# Binder design against a nuclear transport factor 2 family protein

The target is a nuclear transport factor 2 family protein from Micrococcales.

Target sequence: MSRPFSDAERVLLQRLASAAPDAGLLLAQVALAEHDGWWFEGSQSFDIATPDHAPEYFAGRLLSDGRQIGPGCSVRVDGAKPDSDANYIGEIFLWLRDGRLTAMEYYWVTDEMPDSLPRLDQLVD

Starting binder sequence: MKLRVVIVEEGVDEDGILRYEVEVVDDDGRVLARVVARVPADSEEPELYSARQELYKAAYKIIRALQ

Computed backbone of the complex, before any changes:
Amino acid sequence: MSRPFSDAERVLLQRLASAAPDAGLLLAQVALAEHDGWWFEGSQSFDIATPDHAPEYFAGRLLSDGRQIGPGCSVRVDGAKPDSDANYIGEIFLWLRDGRLTAMEYYWVTDEMPDSLPRLDQLVD
Amino acid sequence: MKLRVVIVEEGVDEDGILRYEVEVVDDDGRVLARVVARVPADSEEPELYSARQELYKAAYKIIRALQ
């Protein structure tokens, strides 16, 4: 039950992919991939369906189970302000397997779960 | 010293326990702490995702205590 990314989702994924040293390969994947479902009700994390013909990307940390941790950003309340307990929300980053995007994870350390994807001005490299 | 969370493992072990493991790592790649959450793999999805979030929160508290 995959669907095209919304404009906001696509812009966010492009921003995350652009944090990688070889962003062109990931940007090509984002152009071909689709939203493959939220992880749970209310989640801002979602699976990504990337077609088998998309260019492969093999940078990033490889886990023992074959997954890769791709590029990501810290998420702040205000990206222009310094890191602090009051300003830090969590991290948002891309997962890969076999060289292709499989998910975007957004985790938080605040008391409340985020109710929306971050705006670009909340992201810090 | 800039500390970061590194995801190490997510999977079901021989006892049927879903194990999430992260490391708190410094600029030199040294592991300063390991944080593990264990939850029965047959738990309901809200419990599984809650355990994952509590793991991240615990790692963050360690980072703040070390900085």

All structures and effects on binding here are computed, not measured, and may be mistaken.

## The helix beside target V109

In the starting design, which is the template until a mutant outranks it, binder K57 rests against target V109 and hydrogen-bonds to the T110 backbone. What does K57->R do?

The mutant ranks lower. Arginine keeps both contacts, but elsewhere the binder loses touch with target F93, a salt bridge to R67 and a contact with Y107, while gaining a salt bridge to R61. The cost may lie in these indirect shifts.

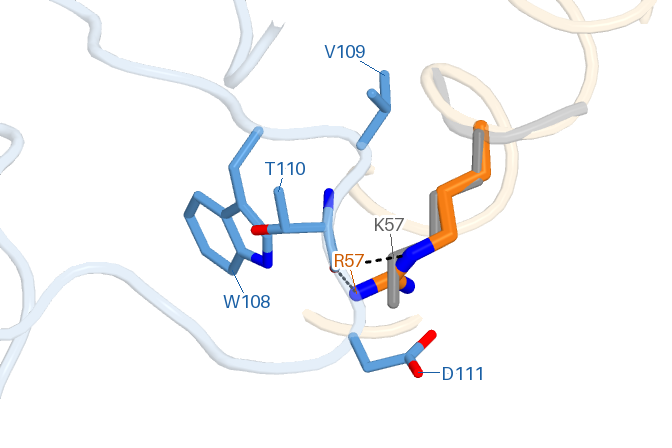
K57->R beside target V109 and T110, with the old side chain gray, the new one orange and target residues blue. In every panel, a dashed line is a polar contact in that particular model; the text follows the consensus of the predictions, so the two can differ.

How does K57->F fare, putting a ring where the lysine meets target V109 and T110?

It ranks far worse. Phenylalanine still touches V109, but its side chain cannot hydrogen-bond to the T110 backbone, which probably contributes to the drop.

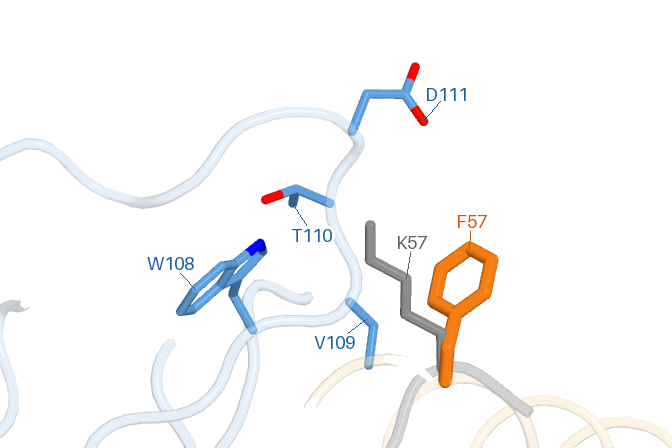
K57->F with target W108, V109, T110 and D111.

## The strands and the face of the helix

Binder I7, on the first strand, lies against target F93 and W95 while its backbone hydrogen-bonds to target R61. What follows from I7->E?

This mutation is predicted to be severely damaging. The binder adopts a different pose, in which the glutamate has no lasting partner. A charged group is probably costly to bury against those aromatic rings.

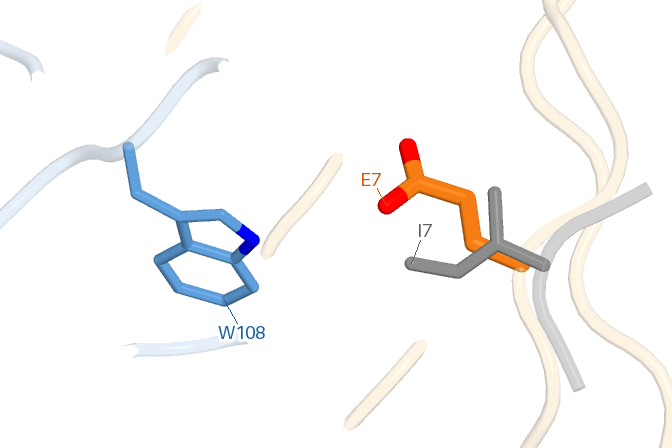
I7->E with target W108, the old binder laid onto the new pose.

Binder E23 grazes target R61. Binder Q53 touches target Y107 and W108, bonding to the W108 backbone, and binder Y60 hydrogen-bonds to target D85 while leaning on Y88 and V109. What happens with E23->L, Q53->Y and Y60->W together?

The mutant ranks far lower, and it cannot be placed reliably on the target. The bulkier rings may disrupt the helix's hydrogen bonds, but no single mutation can be blamed.

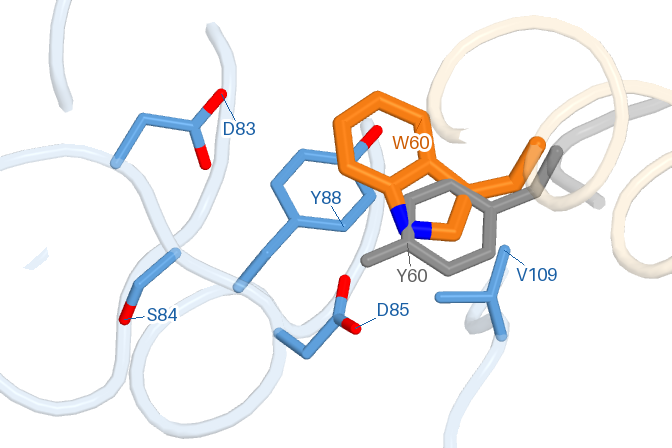
Y60->W near target D85, Y88 and V109.

Binder I7 contacts target F93 and W95, and binder E45 brushes target W39. Binder R52 also touches W39 and forms a salt bridge with target E105, close to the like-charged R67. How do I7->T, E45->S and R52->Q fare?

Together they rank far worse, leaving the binding mode uncertain. Threonine offers less hydrophobic surface and glutamine has no charge to pair with E105, so either could contribute.

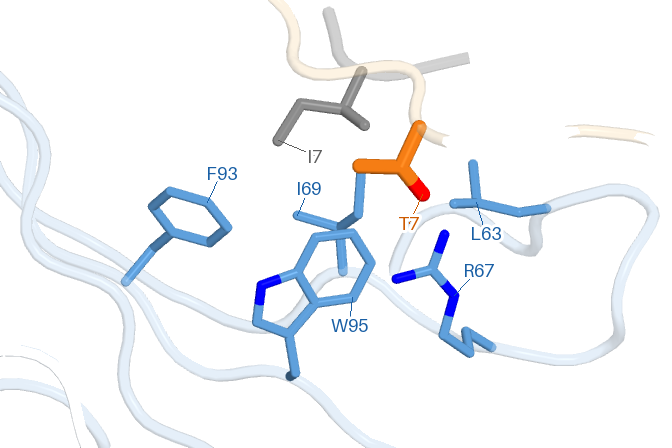
I7->T near target I69, F93 and W95, the mutant laid onto the template's pose.

What if Q53->R alone replaces the binder glutamine that lies against target Y107 and W108 and bonds to the W108 backbone?

It is predicted to be highly damaging, and no dependable pose emerges. Arginine can also donate hydrogen bonds, so its length or charge is the likelier problem.

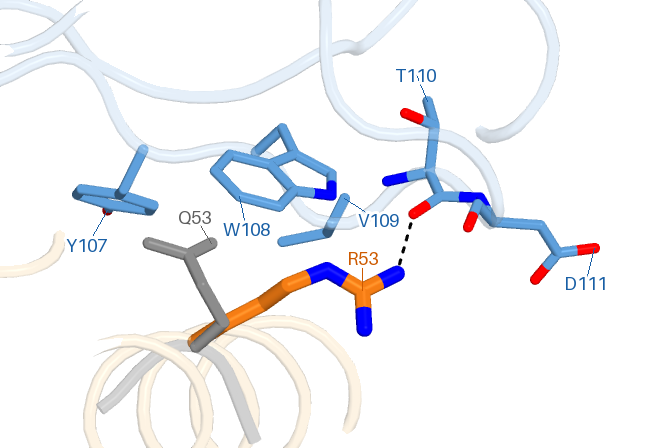
Q53->R beside target Y107, W108 and V109.

Binder E9 has no regular partner, binder Y56 hydrogen-bonds to target E105 and sits against both E105 and Y107, and binder R64 forms salt bridges with target D83 and D85. Where do E9->F, Y56->H and R64->A leave the design?

It ranks far below the template. The phenylalanine reaches target S64 and the histidine still touches Y107, but the bond to E105 and the arginine's salt bridges are gone. These polar losses plausibly outweigh the added packing.

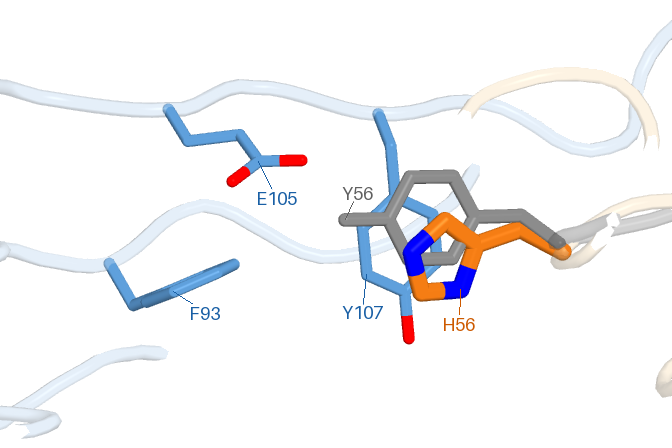
Y56->H with target F93, E105 and Y107.

## Around target R67, E105 and D85

Binder E10, on the first strand, forms a salt bridge with target R67. What does reversing its charge with E10->R do?

The mutant ranks worse. The new arginine makes no sustained contact with the target, perhaps because the positive charge of R67 repels it.

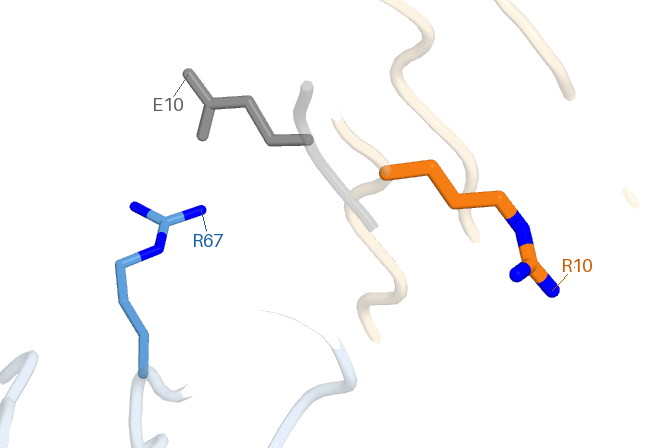
E10->R with target R67.

The binder's Y56 lays its ring against target E105 and Y107 and hydrogen-bonds to E105. What is the effect of Y56->A?

It ranks far lower, with no trustworthy placement of the binder. Alanine removes both ring and hydroxyl, and because nothing else is mutated, the result suggests that this tyrosine anchors the helix.

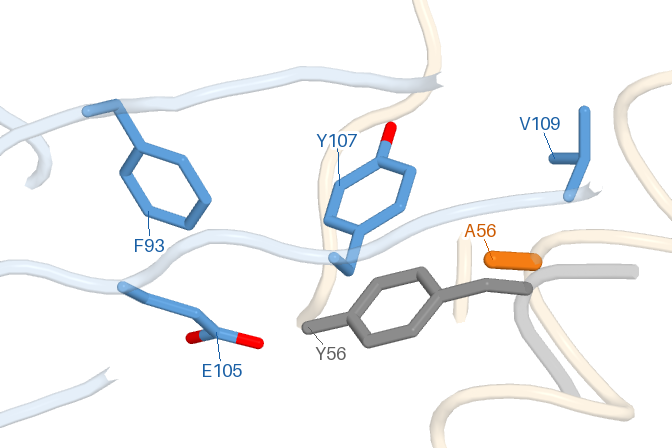
Y56->A among target F93, E105, Y107 and V109.

Binder E23 skims target R61, binder Y56 engages target E105 and Y107, and binder R64 pairs with target D83 and D85. What comes of E23->N, Y56->N and R64->Y?

The combination is predicted to be strongly damaging, and its pose is unresolved. Asparagine is probably too short to stand in for Y56, and tyrosine at position 64 offers the aspartates no positive charge, though these effects cannot be separated.

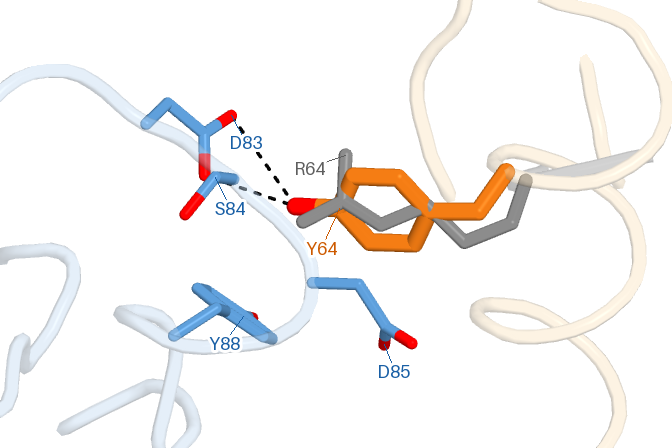
R64->Y near target D83, S84, D85 and Y88.

## Along the binder's first strand

Binder K2 and E9 make no steady contacts, while binder I7 touches target F93 and W95 and bonds through its backbone to target R61. What do K2->A, I7->L and E9->D do together?

This mutant ranks better and becomes the template. The alanine touches target D83, the leucine rests on W95 and makes a backbone hydrogen bond to Y107, and the aspartate just reaches L63. Binder R4 gains a salt bridge with target E91, and the backbone of binder V5 bonds to target Y88 and Y107, although binder V6, Q53 and Y56 each lose some packing. The strand seems to settle more favorably, but no one mutation can take the credit.

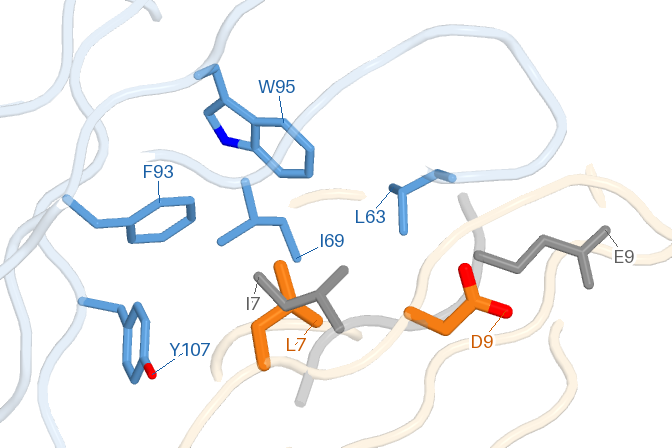
I7->L and E9->D with target L63, I69, F93, W95 and Y107.

In this template, binder E10 holds target R67 through a salt bridge and a backbone hydrogen bond. How does E10->S compare?

It is predicted to be advantageous and is carried into the template. Serine makes backbone-to-backbone hydrogen bonds with target S64 and D65, plus further hydrogen bonds to D65 and R67. Binder L7 loses its bond to target Y107, and binder R52 comes near the like-charged target R67. A small, neutral side chain may let the strand approach the D65 loop closely enough to more than repay these costs and the lost salt bridge.

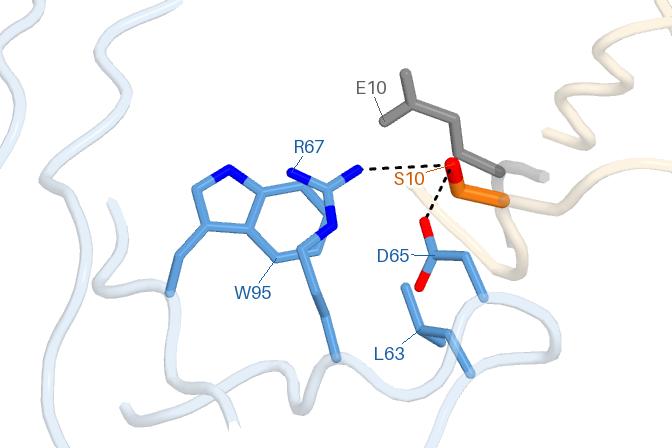
E10->S beside target L63, D65, R67 and W95.

## The helix from target W39 to D85

Binder V5 touches target Y107 and bonds through its backbone to Y88 and Y107. Binder Y49 rests on target W39 and F40, and binder Y60 bonds to target D85 while touching Y88 and V109. What results from V5->N, Y49->F and Y60->Q?

The mutant ranks lower. The phenylalanine adds contacts with target E105, Y107 and W108, and binder E45 and R52 gain partners too. However, the glutamine misses the bond to D85, the asparagine has only a hydrogen bond to Y107, and binder A2 and R4 lose contacts. Extra packing apparently fails to offset a loosened strand and the missing D85 bond.

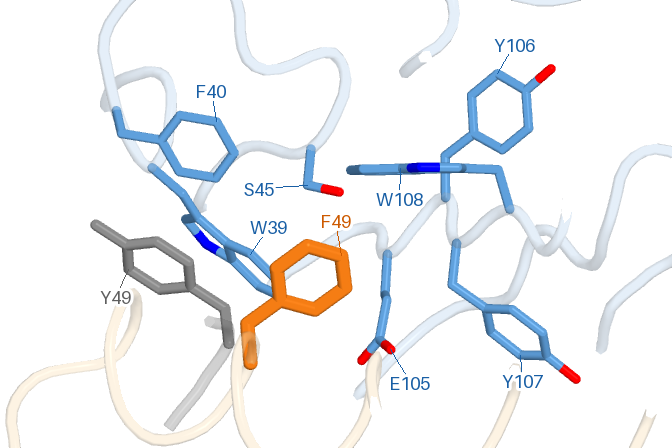
Y49->F with target W39, F40, E105, Y107 and W108.

Binder S10 bonds to target S64, D65 and R67, while binder R52 and R64 form salt bridges with target E105 and D85, respectively. What about S10->T, R52->K and R64->S?

This set ranks far worse. The pose changes: the lysine meets target W108 and bonds to its backbone, while positions 10 and 64 disengage. Losing the salt bridges and loop bonds together is a plausible cause.

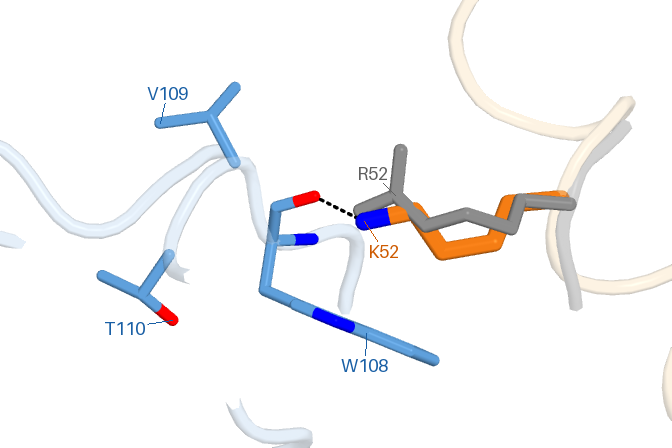
R52->K near target W108, V109 and T110, the old binder laid onto the new pose.

Binder Q53 bonds to the backbone of target W108, and binder Y60 and R64 both engage target D85. How does the design respond to Q53->E, Y60->Q and R64->Q?

These mutations are predicted to be very damaging, and no convincing complex forms. A charged glutamate side chain cannot donate a hydrogen bond, and both partners of D85 are replaced, so the helix may lose its hold in several places.

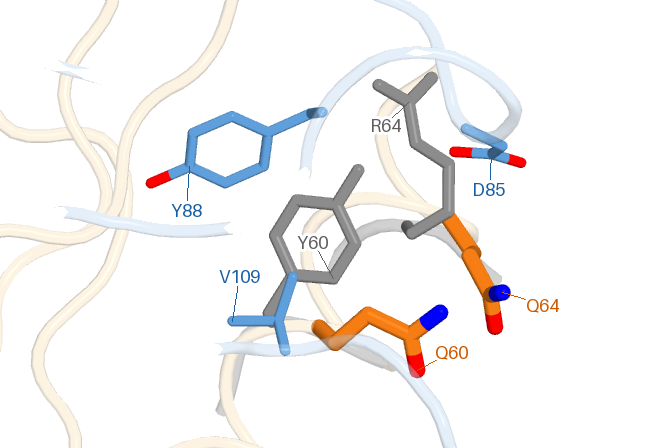
Y60->Q and R64->Q with target D85, Y88 and V109.

Binder R64 lies against target D85 and pairs with its charge. What does R64->D do alone?

It ranks far lower. The binder sits differently, and the new aspartate finds no stable contact. Repulsion from target D83 and D85 is a likely reason.

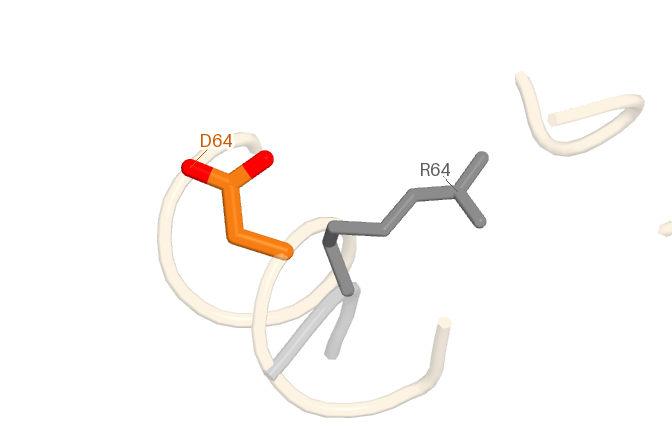
R64->D, the old binder laid onto the new pose, with no target residue close enough to draw.

## What this target wants from a binder

The best design carries K2->A, I7->L, E9->D and E10->S, and ranks far better than the start, with a confidently predicted interface.

Final binder sequence: MALRVVLVDSGVDEDGILRYEVEVVDDDGRVLARVVARVPADSEEPELYSARQELYKAAYKIIRALQ

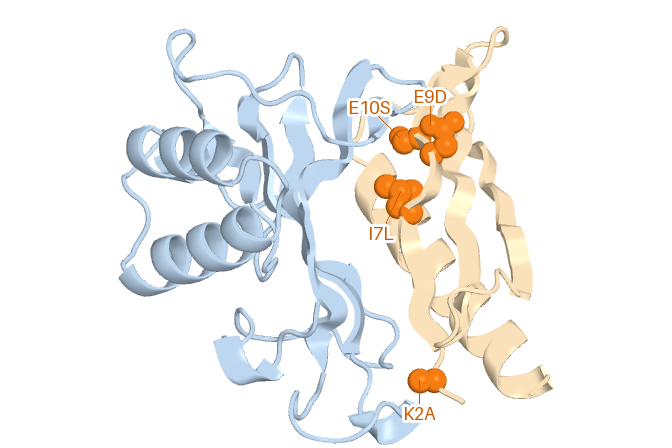
The final complex, with the target pale blue, the binder pale orange and side chains that differ from the start as orange spheres.

On the binder's first strand, the predictions favor R4 paired with target E91, V5 with its backbone bonded to target Y88 and Y107, and a hydrophobic residue such as L7 against target I69 and W95. Short polar residues, binder D9 and S10, suit the target's S64 and D65 loop.

On the binder's helix, they favor the original residues. Aromatic Y49, Y56 and Y60 cover target W39 and F40, Y107, and Y88 and V109, respectively, with Y56 and Y60 also bonding to target E105 and D85. Binder Q53 and K57 supply hydrogen bonds to the target backbone, and positive binder R52, K61 and R64 meet target E105, D111 and D85.

The predictions disfavor an acid at binder position 7 or 64, arginine at 10, 53 or 57, phenylalanine at 57 and alanine at 56. Preferences at the other positions are less certain, since they rest on modelled contacts or combined mutations.